# Substitutions in a nanobody against a Tim44-like domain protein

The starting design was a 119-residue nanobody modelled against a Tim44-like domain-containing protein from Burkholderiaceae. Every structure and outcome described here was computed, and none was measured.

Target sequence: MKNDKRTDSFLTFARTSFLLMQRLWDAGDMEQIRKLVSARLQSRLERDLAARGDRINHTEVKRLDLELIPNSADEIGATVSVRFRGEMREDTDAAIERFEDIWHFLRIDNNEDGWQIDDIEIVI

Starting design: EVQLQESGGGLVQAGGSLRLSCAASGRTKNIRHQGWFRQAPGKEREFVAEIRNKGGRTYYADSVKGRFTISRDNAKNTVYLQMNSLKPEDTAVYYCAANRRKFFTAMYWGQGTQVTVSS

Here is the predicted structure of the unmutated complex.
């Protein structure tokens, strides 16, 4: 029962994080993205955003389902991984496409309740 | 894992035409967007054209609208850029690009092909 509540709370946070990051990416707001991600992911995202240039992104998430992935390698609970599955529209008038990601969250050393996004894996 | 190879660049007089090709190989199953960028000496790489693999919808930079046409041959995994009415300011290295989606993915890039438009 308490495990269900902690799981539900983290999944709510993860959902919020996904939607916020999508909005910030569309806006090209690297200043705000930097506050949410580890240094490793920041470096990758800065490179990828620079390659986008001045094009405007408009992403609409149509369906979003989350599943916690068991982390057997994390003995101290420093890492949590979440599978995101759903459907999105990448541009105005674009077709709806399926997606699946695995996001890896890393606990902030000085903040027991704080998390950074450490990696985003694109499955499909 | 995805490899992109451009061809078709060269030297052309202003007002002329060239057609660039970009063949994709490797793990191309999930590539959803393909396109072209260009980089002139001393300038940043800039968007030129994009085609969405599903549905074939196209997008162009304002500077090339009406002169350039992007197209795709699904059977050959090849994207083309037909460049007409070329101007000296079109001189650049042209890069083929692809990605699986626009949301948090790295772009795959080709090696580039030189286009030089003489006046």
């Amino acid at each position: 029962m308490k495990n269900d509540k902690r799981t539900d709370s983290f999944l709510t946070f993860a959902r919020t994080s996904f939607l916020l990051m999508q909005r910030l990416w569309d806006a090209g707001d690297m200043e705000q993205i930097r506050k949410l991600v580890s240094a490793r992911l920041q470096s990758r995202l800065e490179r990828d955003l620079a390659a986008r240039g001045d094009r405007i992104n408009h992403t609409e998430v149509k369906r979003l389902d989350l599943e916690l992935i068991p982390n057997s390698a994390d003995e101290i609970g420093a890492t949590v991984s979440v599978r995101f599955r759903g459907e999105m529209r990448e541009d105005t008038d674009a077709a709806i496409e399926r997606f699946e990601d695995i996001w890896h969250f890393l606990r902030i050393d000085n903040n027991e309740d704080g998390w950074q996004i450490d990696d985003i894996e694109i499955v499909i | 894992e995805v490899q992109l190879q451009e061809s078709g660049g060269g030297l052309v007089q202003a007002g002329g035409s060239l057609r660039l090709s970009c063949a994709a190989s490797g793990r191309t199953k999930n590539i959803r967007h393909q396109g072209w960028f260009r980089q002139a000496p001393g300038k940043e790489r800039e968007f030129v054209a994009e085609i969405r693999n599903k549905g074939g919808r196209t997008y162009y930079a304002d500077s090339v609208k009406g002169r350039f046409t992007i197209s795709r041959d699904n059977a050959k995994n090849t994207v083309y850029l037909q460049m007409n009415s070329l101007k000296p300011e079109d001189t650049a290295v042209y890069y083929c690009a692809a990605n699986r989606r626009k949301f948090f993915t790295a772009m795959y890039w080709g090696q580039g092909t030189q286009v030089t438009v003489s006046s």

Residues are numbered sequentially along each chain, not by an antibody scheme. The binder's third complementarity-determining region (CDR3) set F103 and F104 against a largely hydrophobic patch that included target M21, W25, L45, W103 and I120. Around it, binder K54, R57, R101 and K102 formed salt bridges with target E97, D93, D101 and D91, respectively. Each trial altered the parent sequence, meaning the best design up to that point.

## Trial 1: F104->L

Binder F104, in CDR3, lay against target M21, W25, L45, W103 and I120, and its backbone hydrogen-bonded to target R44. Leucine was superior by the score and was carried forward. It kept the contacts with M21, W25, L45 and W103, though not those with I120 and R44. A smaller hydrophobic side chain may have fitted the patch more easily, but the contacts alone did not explain the gain.

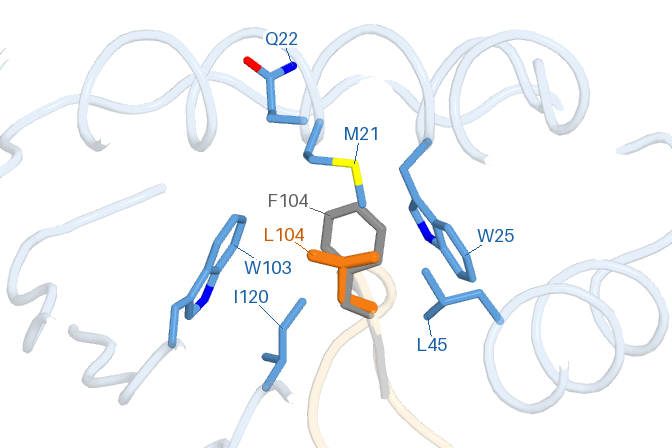
F104->L, with the old side chain in gray, the new one in orange, and target residues including M21, W25, L45 and W103 in blue. In every panel, a dashed line is a polar contact in that particular model; the description keeps to bonds found in a majority of the models.

## Trial 2: R101->K

In the same loop, R101 formed a salt bridge with target D101 and rested on target I122. Lysine was predicted to be severely damaging, and the parent sequence was retained. The variant could not be placed reliably on the target. Since the charge was preserved, the position probably depended on arginine's longer reach or its several hydrogen-bond donors.

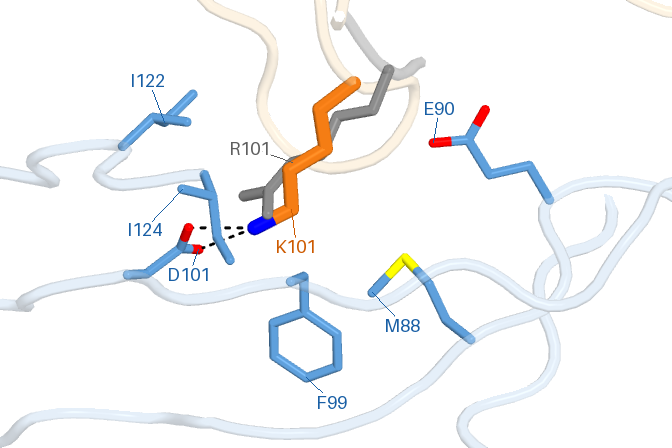
R101->K beside target E90, D101, I122 and I124.

## Trial 3: K54->S + F103->P

Binder K54, in CDR2, paired with target E97. Binder F103 contacted target F18, M21, Q22 and W25, with a backbone hydrogen bond to target E90. Together the substitutions were far inferior by the score and were discarded. No dependable binding geometry emerged. A charge and an aromatic ring had been removed at once, so this trial could not separate their effects.

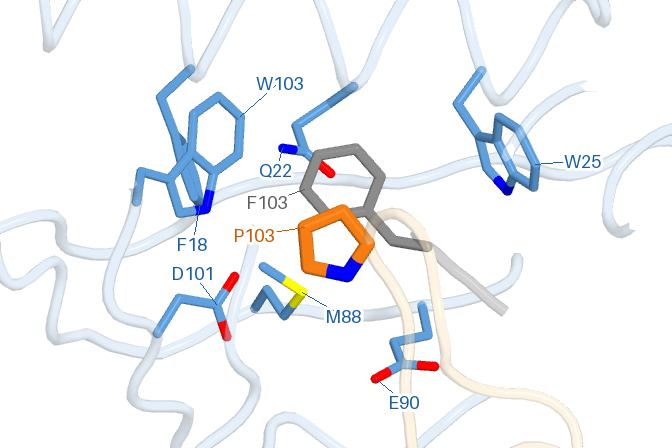
F103->P among target F18, Q22, W25 and E90.

## Trial 4: F103->P

Proline alone now replaced the CDR3 ring that lay against target F18, M21, Q22 and W25. It was predicted to destabilize the complex greatly and was not kept. The binder again lacked a credible placement, so K54->S had not been needed for such a loss. Proline offers less hydrophobic surface, has no backbone NH and restricts loop shape, any of which could have contributed.

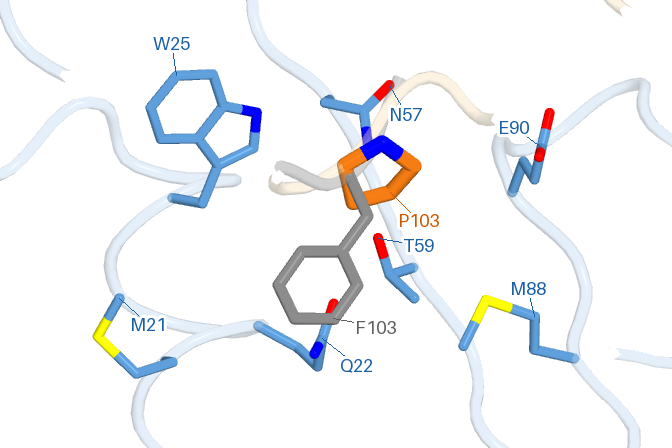
F103->P with target M21, Q22, W25 and E90.

## Trial 5: R101->I

Isoleucine took the place of the CDR3 arginine that met target D101 and I122. This substitution was expected to reduce affinity sharply, leaving the parent sequence unchanged. The model was too uncertain to assign new contacts. Isoleucine could in principle pack against I122 but could not pair with D101, and the result, like that for lysine, suggested a need for the guanidinium group.

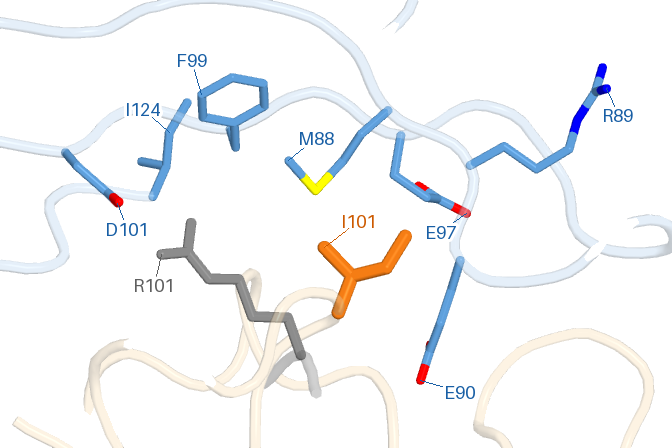
R101->I near target E90, F99, D101 and I124.

## Trial 6: N99->R + M107->Y

In CDR3, N99 had no consistent target contact and M107 only grazed target A51. The pair was predicted to be advantageous, and both entered the parent sequence. Y107 packed against A51 and hydrogen-bonded to target R55, although R99 brought a like charge near that same arginine. Binder R100, F103 and T105 also gained contacts with target V123, W103 and I122, respectively. Tyrosine's ring and hydroxyl plausibly suited this partly polar edge, but neither substitution was tested alone.

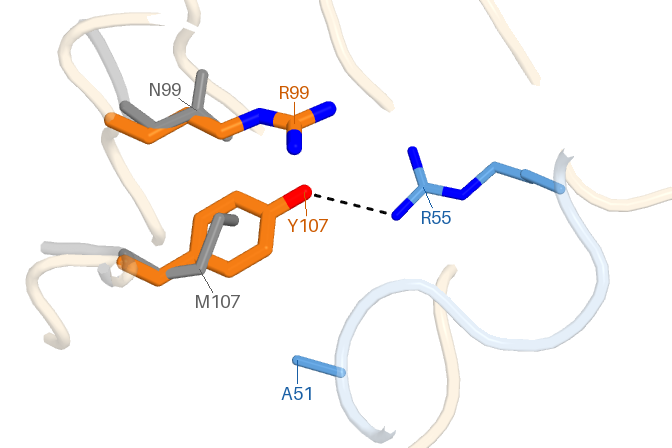
N99->R + M107->Y alongside target A51 and R55.

## Trial 7: R101->K

Lysine was tried in the updated parent sequence, where binder R101 still engaged target D101 and I122. By the score the variant was far inferior, and arginine stayed. Once more there was no trustworthy model of the complex, suggesting that the nearby CDR3 changes had not relaxed the preference for arginine.

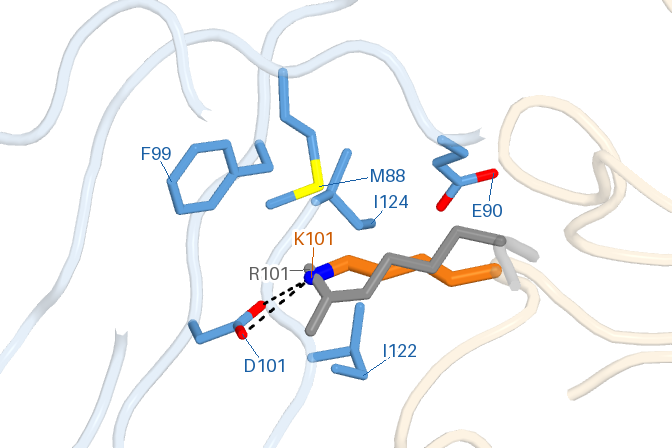
R101->K with target M88, E90, D101 and I122.

## Trial 8: F103->L

The ring of binder F103 now touched target F18, M21, Q22, W25 and W103. Leucine was predicted to be highly damaging and was dropped. Of those partners it kept only W25. Binder K102 also lost its backbone hydrogen bond to W25, and binder L104 lost M21. New contacts elsewhere, including a salt bridge from binder R32 to target E97, did not compensate. Taken with the proline result, this suggested that position 103 needed a broad aromatic surface, even though leucine had suited position 104.

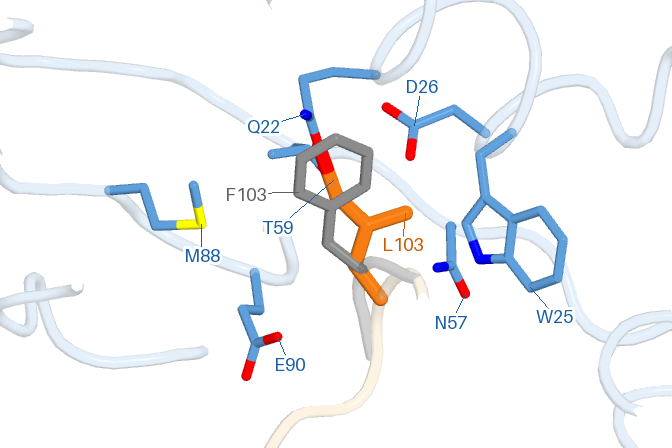
F103->L near target Q22, W25, M88 and E90.

## Trial 9: R32->Y + T105->G

R32, in CDR1, lay along target E97 and hydrogen-bonded to the backbone of target R98, while T105, in CDR3, contacted target I122. The combination was expected to reduce affinity and was set aside. Y32 found no lasting partner, G105 only brushed target D48 and I122, and binder Y107 lost its hydrogen bond to target R55. Both sites gave up contacts, so either could have been responsible.

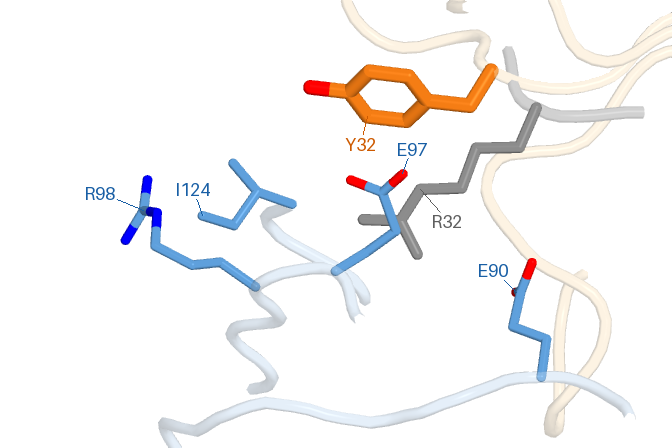
R32->Y beside target E90, E97 and R98.

## Trial 10: H33->P + R52->K

H33, in CDR1, hydrogen-bonded to target E90. Binder R52, in CDR2, formed salt bridges with target D91 and D93 and touched target A94. The double substitution was predicted to destabilize the complex severely and was not adopted. The binder's position could no longer be predicted with confidence. Proline may have distorted CDR1 while removing its bond to E90, but a contribution from lysine could not be excluded.

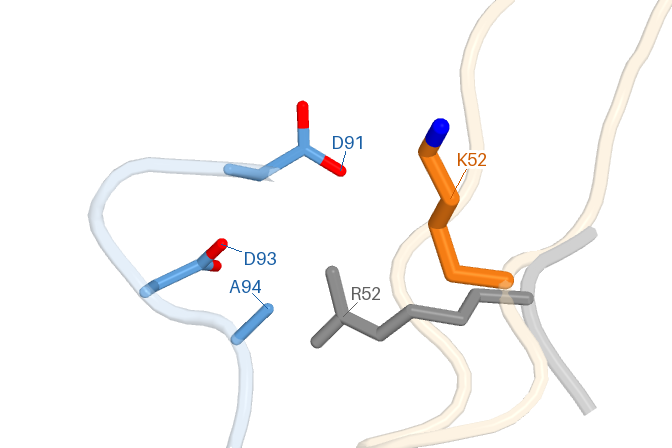
R52->K, with the variant superimposed on the earlier design's pose, near target D91, D93 and A94.

## Trial 11: R52->G

Glycine removed the CDR2 side chain that met target D91, D93 and A94. The substitution was expected to enhance affinity and joined the parent sequence. G52 made no persistent contact, and binder R57 lost its salt bridge to D93. However, binder K54 and G56 gained backbone-to-backbone hydrogen bonds with target A95 and D93, respectively. Binder H33 also packed against target E90, and binder R99 no longer sat close to target R55. Removing the bulky arginine probably let CDR2 settle against the target loop, a fit that outweighed the lost salt bridges.

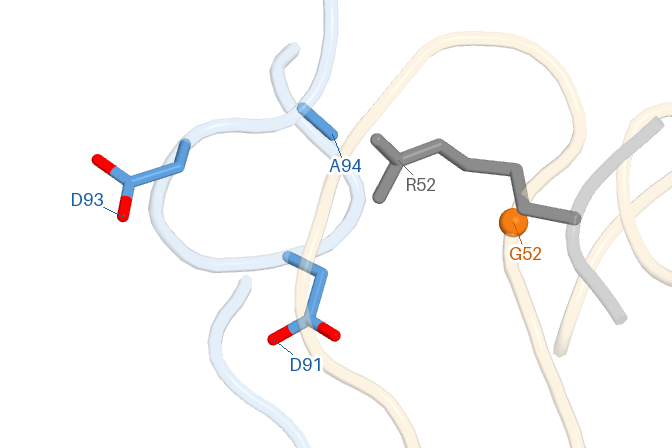
R52->G opposite target D91, D93 and A94.

## Trial 12: T105->L

Binder T105 rested against target I122. With leucine there, the design was far inferior by the score, so threonine remained. L105 instead contacted target D48 and made a backbone hydrogen bond to it. Meanwhile, binder F103 lost target L45 and I122, and binder L104 lost its backbone bond to target R44. The larger side chain appeared to have shifted CDR3 at its neighbors' expense.

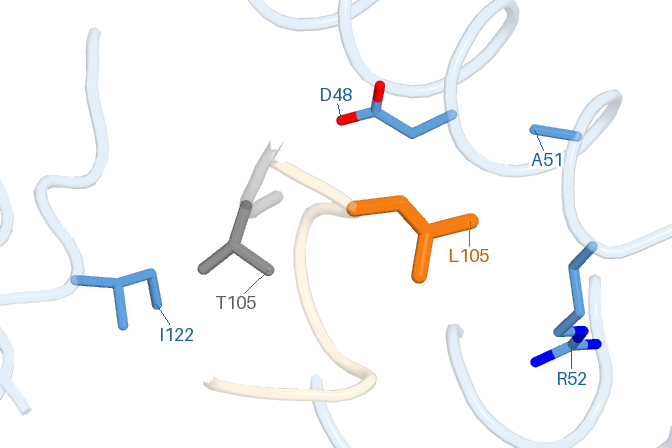
T105->L with target D48, A51 and I122.

## Trial 13: R57->H

R57, in CDR2, hydrogen-bonded to target H58, lay against target T92, and held target D91 through both a salt bridge and a backbone hydrogen bond. Histidine was predicted to be damaging and was not retained. Only the backbone bond survived at this position. Being shorter and mostly uncharged, histidine presumably could not replace arginine along this acidic loop.

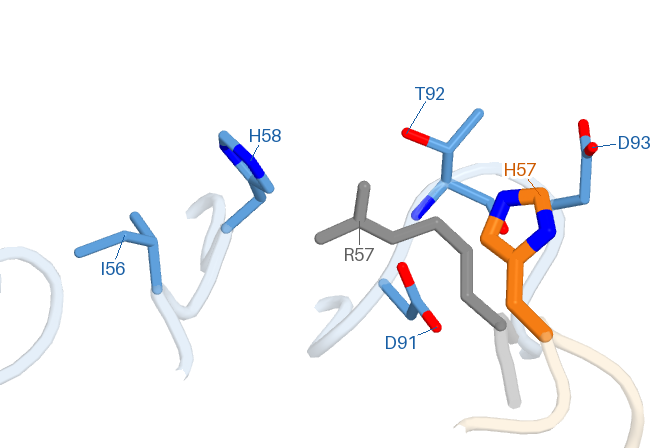
R57->H beside target H58, D91 and T92.

## Trial 14: G55->S

Binder G55, in CDR2, made only glancing contact with target D93 and A94. Serine was expected to reduce affinity greatly, and glycine was kept. S55 had no stable partner, and the flanking K54 and G56 lost their backbone bonds to target A95 and D93. Glycine can adopt backbone angles unfavorable for other residues, and the turn probably relied on that freedom.

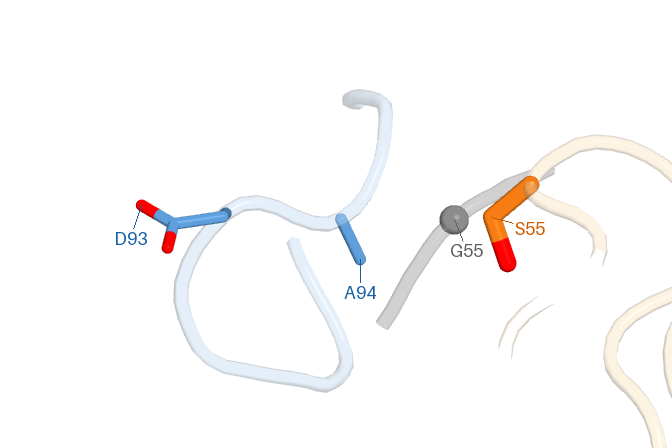
G55->S next to target D93 and A94.

## Trial 15: R100->Y + Y107->K

In CDR3, R100 hydrogen-bonded to the backbone of target I122 and V123, and Y107 leaned on target A51. The pair was predicted to destabilize the complex strongly and was rejected. Y100 packed against target I124 without those hydrogen bonds, and K107 scarcely reached A51. Binder R99 also lost a salt bridge to target D48. Weaker anchoring on the target strand and added positive charge near target R55 were both possible causes.

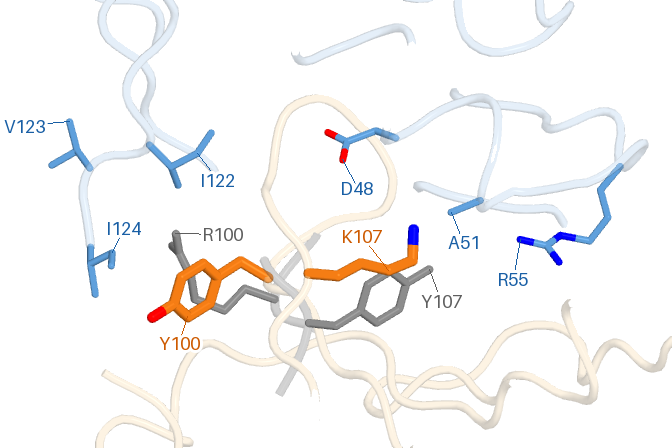
R100->Y + Y107->K with target A51, R55, I122, V123 and I124.

## Trial 16: Y59->E

Y59, in CDR2, lay against target R55 and D91 and hydrogen-bonded to the latter. Glutamate proved inferior by the score, so the parent sequence stood. E59 formed a salt bridge with R55 but lost D91, while binder R99 and R101 lost salt bridges to target D48 and E90, respectively. Tyrosine probably served the oppositely charged R55 and D91 better than a carboxylate that attracted only one.

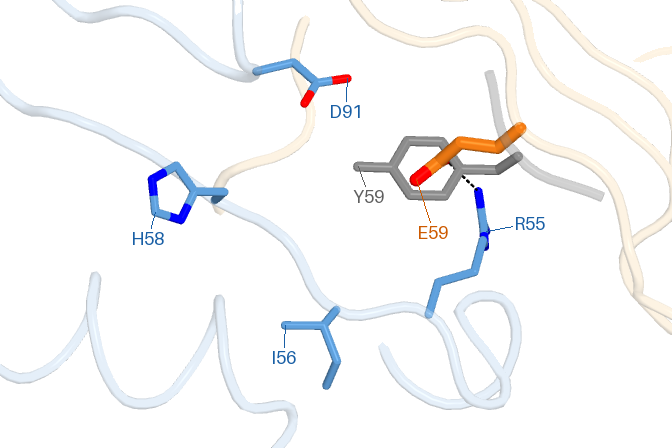
Y59->E near target R55, H58 and D91.

## The best design and what the target favors

The best design carried R52->G + N99->R + F104->L + M107->Y. It was far superior to the starting design by the score, and its interface was predicted with confidence.

Final design: EVQLQESGGGLVQAGGSLRLSCAASGRTKNIRHQGWFRQAPGKEREFVAEIGNKGGRTYYADSVKGRFTISRDNAKNTVYLQMNSLKPEDTAVYYCAARRRKFLTAYYWGQGTQVTVSS

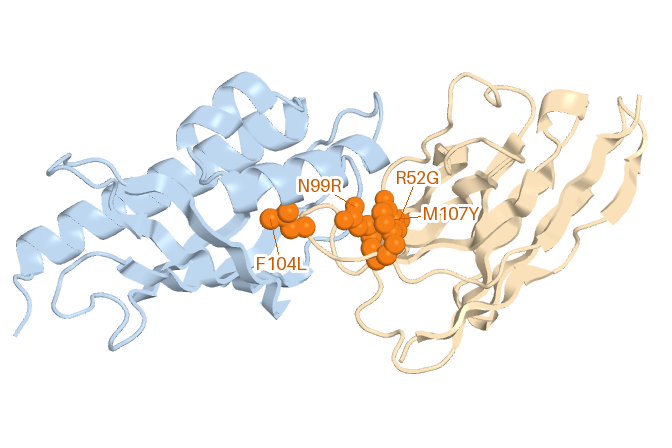
The final complex, with the target in pale blue, the binder in pale orange and side chains that differ from the start as orange spheres.

The predictions favored a hydrophobic CDR3 tip against target W25, L45, I120 and I122, with phenylalanine at binder position 103, leucine at 104 and the small threonine at 105. Beside it, they favored arginine at 101, which finally paired with target E90 and D101. Binder R99 and Y107 were advantageous as a pair, meeting target D48 and A51. Binder R32, H33 and R100 supplied hydrogen bonds, although none was tested alone.

Along the target's acidic loop, the models favored close backbone pairing with CDR2, supported by glycine at binder positions 52 and 55, with R57 and Y59 holding target D91. They disfavored lysine or isoleucine at 101, proline or leucine at 103, added bulk at 55 or 105, histidine at 57 and glutamate at 59. Preserving a charge or adding a salt bridge was not enough, and the predictions generally favored side chains that also let neighboring residues sit well on the target.